Nanobody replacements against an archaeal bis(5'-nucleosyl)-tetraphosphatase

The target is bis(5'-nucleosyl)-tetraphosphatase [asymmetrical], from Archaea.

Target sequence: MGREISAAAVVYYEKQFLLLKYELGHWEFVKGHVEEGESPKDTVMRELREETGITEAKLMDGFKETYDYFFKKEGETIYKKVYCFLIRSETEKVELSFEHVDYRWLPFEKAIEKATYKNAKTILRKAKKFLELKTK

Starting nanobody, numbered sequentially along the chain: QVQLVESGGGLVQAGGSLRLSCAASGFTSSISRMGWYRQAPGKQRELVAAISRSGRTRYADFVEGRFTISRGNAKNTVYLQMNSLSVEDTAVYYCATLVYLSPDSKSIYWGQGTQVTVSS

Predicted complex (target, then binder):
Amino acid sequence: MGREISAAAVVYYEKQFLLLKYELGHWEFVKGHVEEGESPKDTVMRELREETGITEAKLMDGFKETYDYFFKKEGETIYKKVYCFLIRSETEKVELSFEHVDYRWLPFEKAIEKATYKNAKTILRKAKKFLELKTK
Amino acid sequence: QVQLVESGGGLVQAGGSLRLSCAASGFTSSISRMGWYRQAPGKQRELVAAISRSGRTRYADFVEGRFTISRGNAKNTVYLQMNSLSVEDTAVYYCATLVYLSPDSKSIYWGQGTQVTVSS
């Protein structure tokens, strides 16, 4: 059984959350594989820049969430773990990489509806709660 | 054995044209998107153009209609026709392919790059 580790970013700008539409049609966070020699934090900051062009952003301390699941890859079952970070963007400007076909900045309720997978919805709820506690 | 072979780079006068080619071989899964990136000295690698299996294209803003990407799906080949070149287009141009094994499992493969130099 193989293993993969990825990092994902819940990116927000003025109470709106970023979702990206992937070539296969699903809506998900900024997300990519943790490469050899990277920490999950290194990965998520690199993926943010590569997937959206956003470089003026702040990683929010204290938000550390994970999820895992299984999927098939070339007939082999793969266990995947995803480290999730919360990032405040200083801009709403997005320059997509060639792997994405669309993007949306959405308020929480709409972001929950738009996200394709339950794991992403769960992480969005946790991010919303974290932000409410931090800003109060 | 996965290979991406780029060709067509070189030296060209400002205002001139070049046609880049990239042939992909050794892939066992269908290539979802193919595209071109470029990197000038001291700058980050940036998207130039991309094309999907269905032929949908996307261009960076700086292309301004001067470049055309096309794809020969049966040959797993992508082309970039570059017209009205200026010195700002000088860079190493990289072929890229995107393969999805599942919604959450993707692989991006890169060529070794081909130099494009535009002289004034």

All structures and outcomes described here are predictions from a structural model, plausible but not verified by measurement.

1. What does S102D do in the binder's CDR3 loop? It brings a predicted loss against the reference, meaning the best design so far, which remains the starting nanobody. Serine rests against target F71, whereas the aspartate mutant cannot be placed reliably on the target. A charge may be unwelcome beside that aromatic ring, but there is no dependable structure to confirm it.

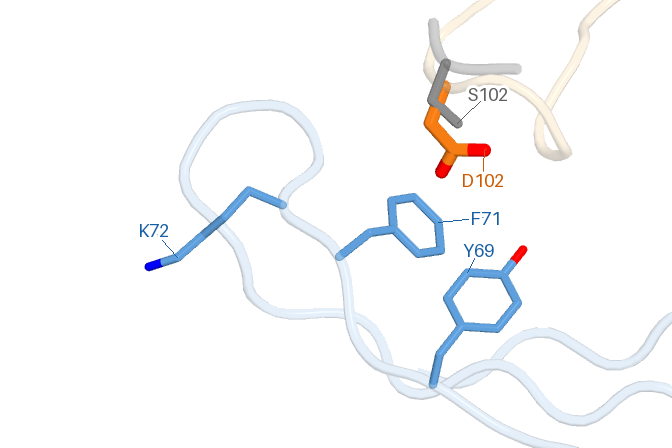
S102D near target Y69, F71 and K72, with the old side chain in gray, the new one in orange and target residues in blue. These views use one predicted model apiece and draw its polar contacts as dashes; the text goes by what most predictions agree on, which may be fewer bonds.

2. How does L101E, one position earlier in CDR3, fare? The modelled interaction is about as strong as before, and the reference stays. Leucine lies against target K73 and E74. Glutamate keeps only the K73 contact, and binder P103 comes away from target L24. Any attraction to the lysine may be offset by the acidic E74 next to it.

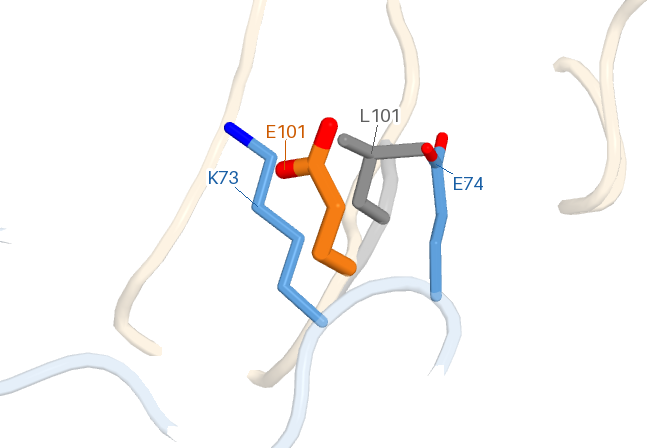
L101E beside target K73 and E74.

3. What happens when Y100R puts a positive charge in CDR3? There is no clear predicted gain or loss, so tyrosine is retained. Its ring sits against target E23 and L24. Arginine might seem a natural partner for E23, but the mutant has no trustworthy binding pose, and contacts cannot explain the level result.

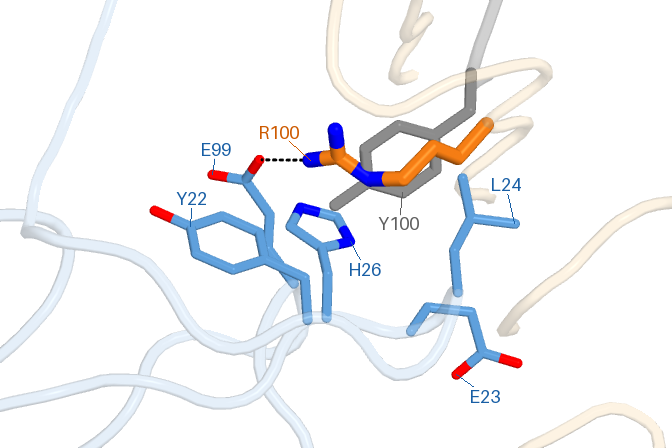
Y100R with target Y22, E23, L24, H26 and E99.

4. Does I108L, an exchange of isomers late in CDR3, matter? Yes, the modelled interaction gets weaker, and the replacement is dropped. Isoleucine is one of several binder side chains gathered around target F98, while with leucine the placement of the binder is uncertain. Moving the branch one carbon outward may spoil the fit against that ring.

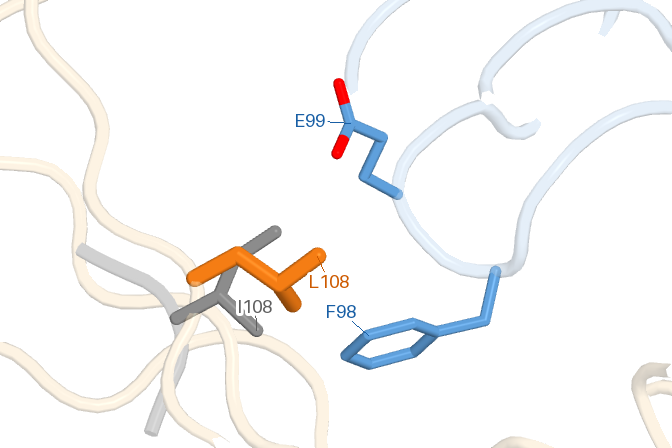
I108L next to target F98 and E99.

5. What comes of the CDR3 pair L101Y+I108V? The result is a predicted gain, and this mutant becomes the reference. Tyrosine keeps leucine's contact with target K73 but not with E74, while valine touches target E99 as well as F98. Elsewhere, binder R33 now meets target E99, binder S105 hydrogen-bonds to target E4, and binder K106 moves its packing from target E99 to Y22. Since both replacements arrive together, this comparison credits neither alone.

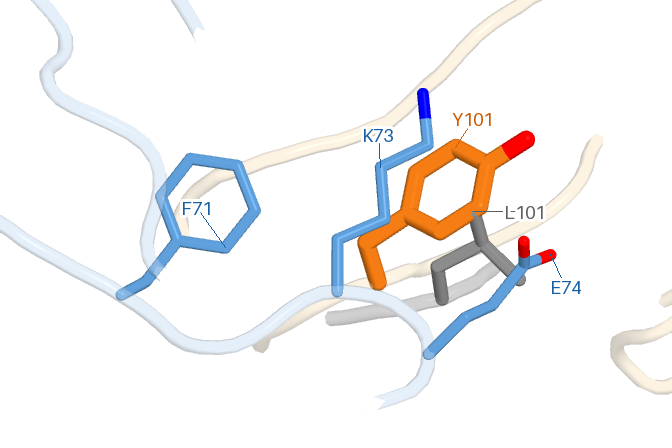
L101Y with target F71, K73 and E74.

6. How does the design respond to R58F in CDR2? The modelled interaction gets much weaker, so arginine stays. R58 hydrogen-bonds to the backbone of target L96, S97 and H100. A phenyl ring has no donors for such bonds, and the mutant finds no reliable pose. The arginine therefore appears to be an anchor, holding the target's chain on both sides of F98.

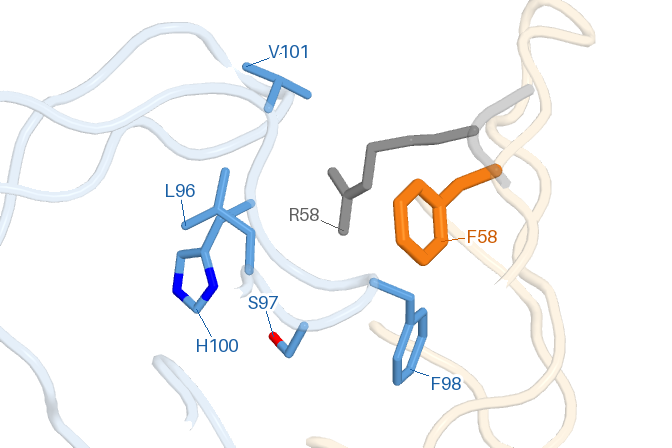
R58F alongside target L96, S97, F98, H100 and V101.

7. What is the effect of P103Q in the middle of CDR3? Predicted binding is essentially unchanged, and the reference keeps proline. The backbone of P103 hydrogen-bonds to target H26, whereas glutamine only grazes target L24, H26 and Y117. The longer side chain finds no firm partner, and the backbone bond seems dispensable.

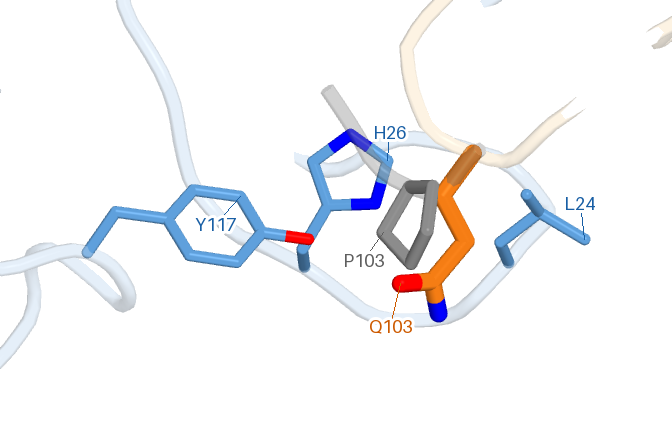
P103Q among target L24, H26 and Y117.

8. What follows when S105D adds an acid to CDR3? The modelled interaction gets stronger, making this the new reference. Serine hydrogen-bonds to target E4 and leans on F71. Aspartate retains F71, packs against and hydrogen-bonds to target Y69, and forms a salt bridge with target K80. Its binder neighbour D104 gives up its own contacts with Y69 and K80 and settles against target Y117. The new charge pair is a likely source of the gain.

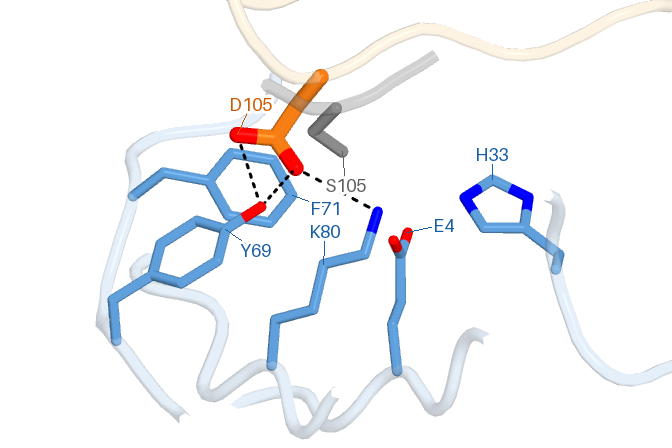
S105D with target E4, H33, Y69, F71 and K80.

9. And what of D104Q, which removes the adjacent charge? It yields a predicted gain and is carried forward. Aspartate forms a salt bridge with target K31 but also lies close to the negatively charged target E28. Glutamine loses both interactions and stays against target Y117. Relief from repulsion plausibly outweighs the lost bridge, even though binder D105 now sits near another acid, target E4.

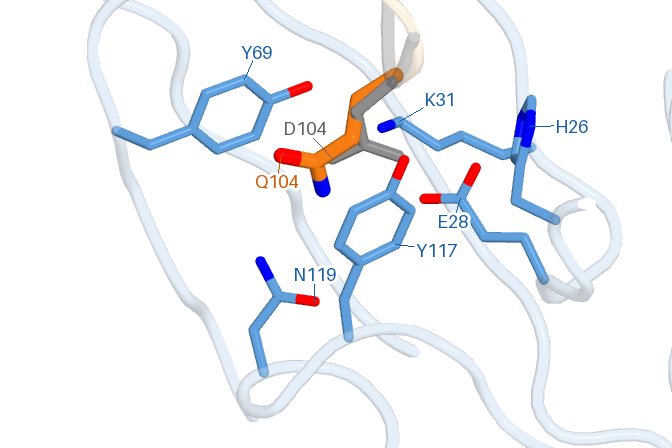
D104Q amid target H26, E28, K31, Y69, Y117 and N119.

10. How does S102P affect the CDR3 loop's hold? The modelled interaction strengthens, and proline joins the reference. Serine by now only brushes target F71, and proline does little more with F71 and K72. The differences lie elsewhere: binder V2 and the backbone of binder T28 reach target E74, binder R33 meets target V101, and binder P103 loses its bond to target H26. Proline may act by restricting the loop to a shape that seats the rest of the nanobody better.

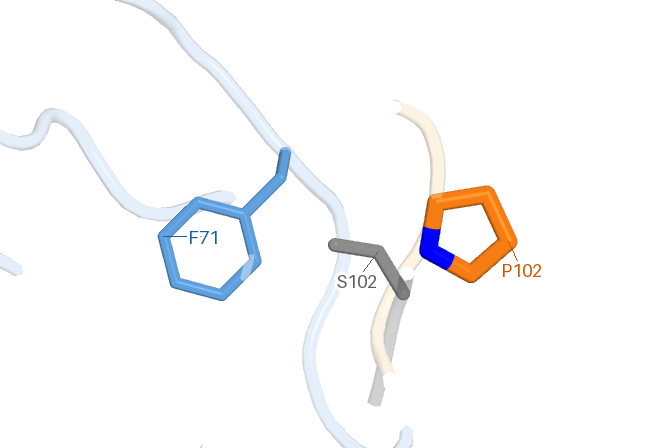
S102P beside target F71.

11. What happens with S107V, further along CDR3? A large predicted loss follows, and serine stays. Its hydroxyl hydrogen-bonds to target K73, while valine has no lasting contact with the target. The binder also shifts, and its Q104 loses a hydrogen bond to target E28 that is present in the current reference. This small polar residue seems to help position the whole loop.

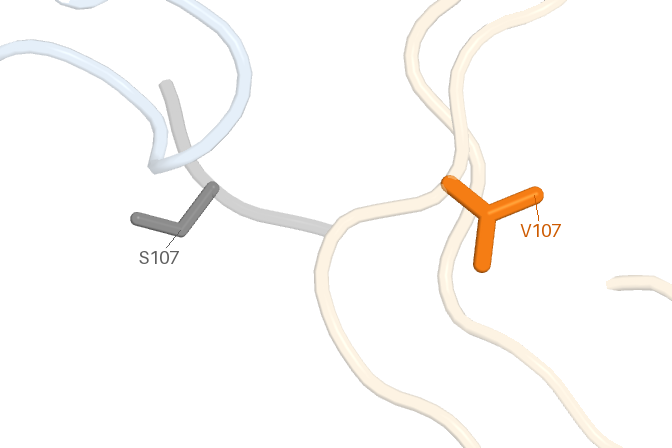
S107V, with the old binder laid onto the new pose and no target residue close enough to draw.

12. What does the bulky CDR3 replacement Q104W do? It weakens the modelled interaction and is set aside. In the reference, glutamine hydrogen-bonds to target E28 and N119 while lying against Y69 and Y117. Tryptophan preserves the contacts with both tyrosines but makes neither bond, which suggests that a larger aromatic surface cannot stand in for the amide.

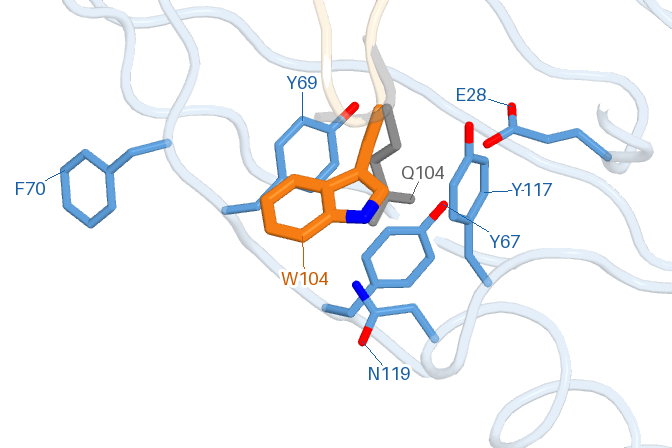
Q104W with target E28, Y67, Y69, F70, Y117 and N119.

13. How does Y100M, trading a CDR3 ring for a flexible chain, turn out? It is a predicted loss, leaving the reference as it is. Tyrosine now spans target Y22, L24 and H26 and hydrogen-bonds to the backbone of target E23. Methionine keeps only Y22. Binder P102, P103 and K106 pick up contacts, but binder V2 and T28 release target E74, and binder Q44 leaves target R49. The reduced coverage may explain the loss, although the level result for arginine in the starting design cautions against calling the ring essential.

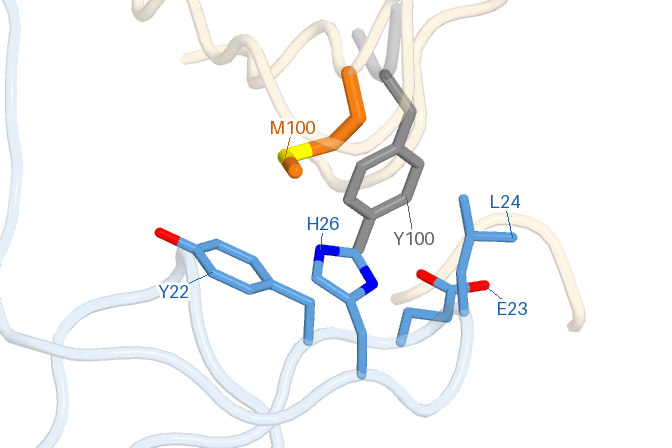
Y100M near target Y22, E23, L24 and H26.

14. Does S29H in CDR1 make a difference? Hardly any is predicted, and it is not adopted. Serine just reaches target E74, and histidine only skims K72 and E74. Binder T28 gains some packing against E74, but position 29 appears too peripheral for this replacement to count.

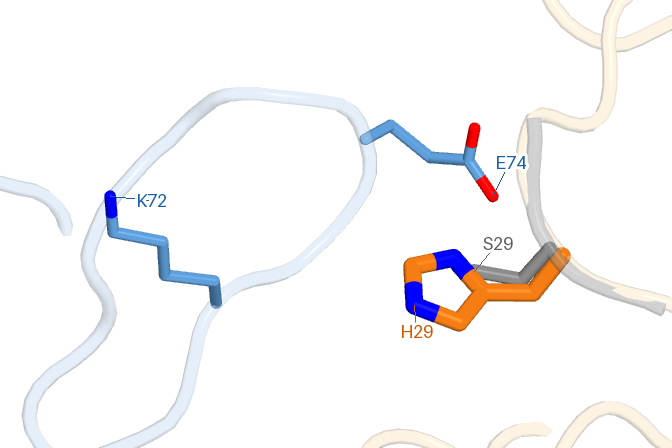
S29H beside target K72 and E74.

15. What if Q104D restores the starting residue at this CDR3 position? The predicted loss is large, and glutamine remains. Aspartate makes a salt bridge and a backbone hydrogen bond with target K31, hydrogen-bonds to target Y67 and Y69, and still lies against Y69 and Y117. Yet it lacks glutamine's bonds to target E28 and N119 and puts a negative charge back beside E28. Binder D105 also loses target Y69, though it gains a bond to target H33. Repulsion and competition for Y69 probably outweigh the added contacts.

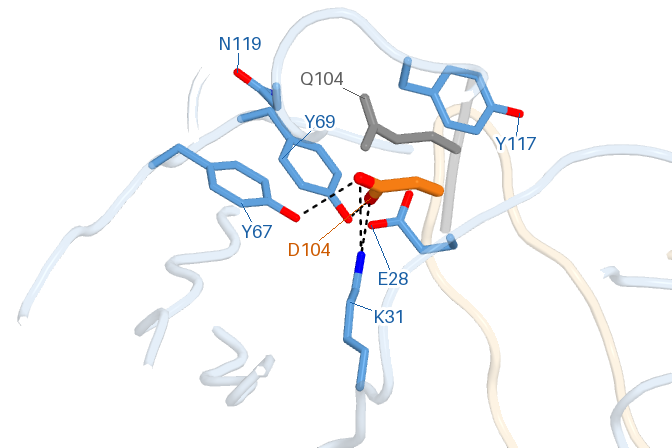
Q104D among target E28, K31, Y67, Y69, Y117 and N119.

16. How does another CDR3 reversal, V108I, compare? The modelled interaction gets weaker, so valine is kept. Both residues touch target F98 and E99, but with isoleucine, binder framework residue L47 loses its contact with F98, while binder R58 gains one with target L96. The extra carbon may disturb the fit around F98, in line with the earlier loss for leucine. This also suggests that valine contributes to the gain from L101Y+I108V.

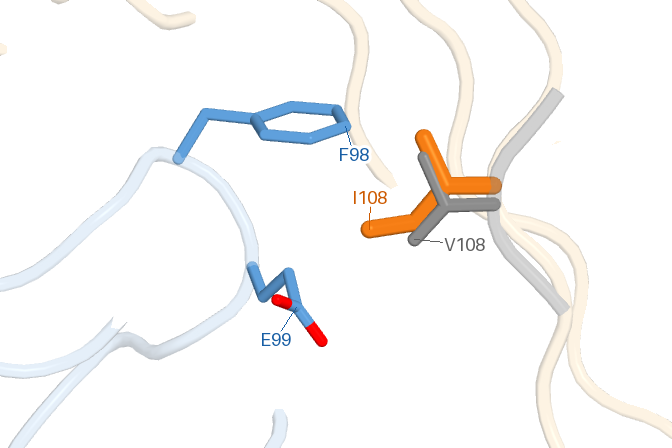
V108I next to target F98 and E99.

17. What results from P102A+D105G, which trims two CDR3 side chains? Together they give a predicted loss, and neither is kept. Alanine gains a backbone-to-backbone hydrogen bond with target K72, which proline scarcely reaches. Glycine only brushes target Y69 and F71, giving up aspartate's hydrogen bond to Y69 and its salt bridge to target K80. New contacts from binder Y101, Q104 and K106 do not compensate. Lost polar bonds or a looser loop could be responsible, and the two replacements cannot be judged separately.

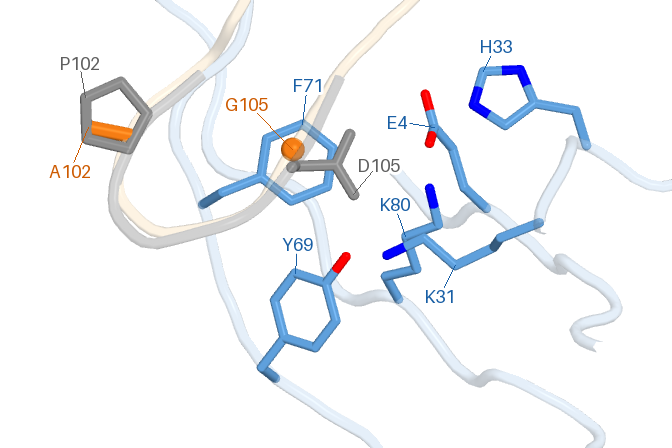
P102A+D105G with target E4, K31, H33, Y69, F71 and K80.

18. What do adjacent threonines, Q104T+D105T, do in CDR3? They make the modelled interaction weaker, and the reference stands. T104 bonds to target Y69 and, through its backbone, to target K31, but lacks glutamine's bonds to target E28 and N119. T105 retains the hydrogen bond to Y69 and the contact with target F71, but cannot form the salt bridge with target K80. Binder S107 also loses its bond to target K73. Shorter reach at 104 and the missing charge at 105 may both contribute.

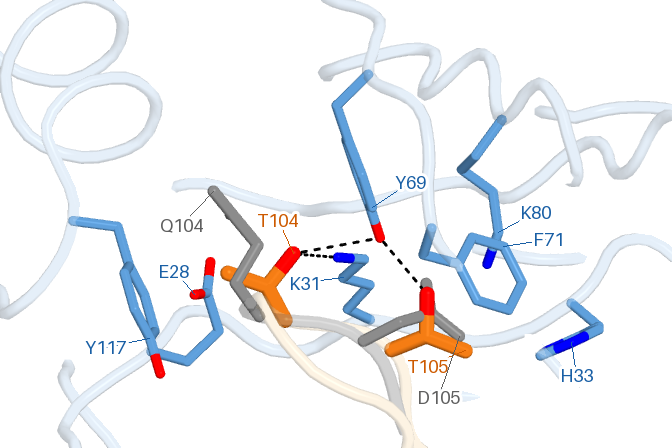
Q104T+D105T amid target E28, K31, H33, Y69, F71, K80 and Y117.

The best design overall is mutant 10, which carries L101Y+S102P+D104Q+S105D+I108V. It shows a large predicted gain over the start, and its interface is modelled with confidence.

Final sequence: QVQLVESGGGLVQAGGSLRLSCAASGFTSSISRMGWYRQAPGKQRELVAAISRSGRTRYADFVEGRFTISRGNAKNTVYLQMNSLSVEDTAVYYCATLVYYPPQDKSVYWGQGTQVTVSS

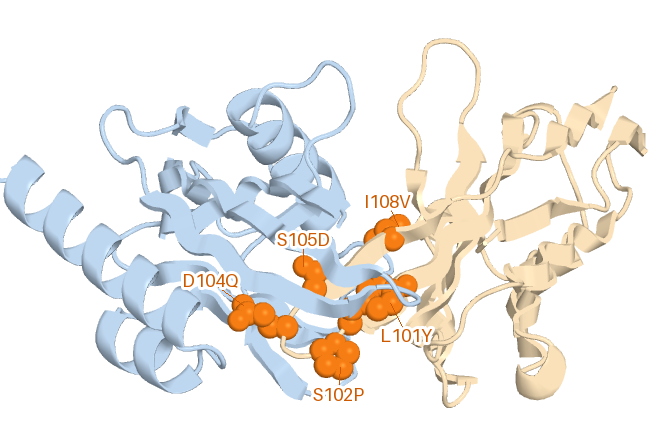
The whole final complex, with the target in pale blue, the binder in pale orange and the side chains that differ from the start as orange spheres.

What does this target want from a binder? The predictions favor a close-fitting pocket for target F98, built from binder R33, Y37, L47, A50, A96, L98 and V108, with valine preferred at 108. Beside it, they favor arginine at binder position 58 to hydrogen-bond to the target's backbone.

Along the binder's CDR3, they favor proline at 102, a neutral glutamine at 104 to reach target E28 and N119, aspartate at 105 for target Y69 and K80, and serine at 107 for target K73. Tyrosines at 100 and 101 provide broad contact in the final model, though neither is shown to be the only option. Binder positions 29 and 103 tolerate the replacements tried without benefiting from them.

The predictions weigh most heavily against phenylalanine at 58, valine at 107 and aspartate at 104. They also disfavor methionine at 100, aspartate at 102, tryptophan at 104, and leucine or isoleucine at 108. Charge needs exact placement: an acid is predicted to help at binder position 105, where it pairs with target K80, and to hurt just one residue earlier, where it faces target E28.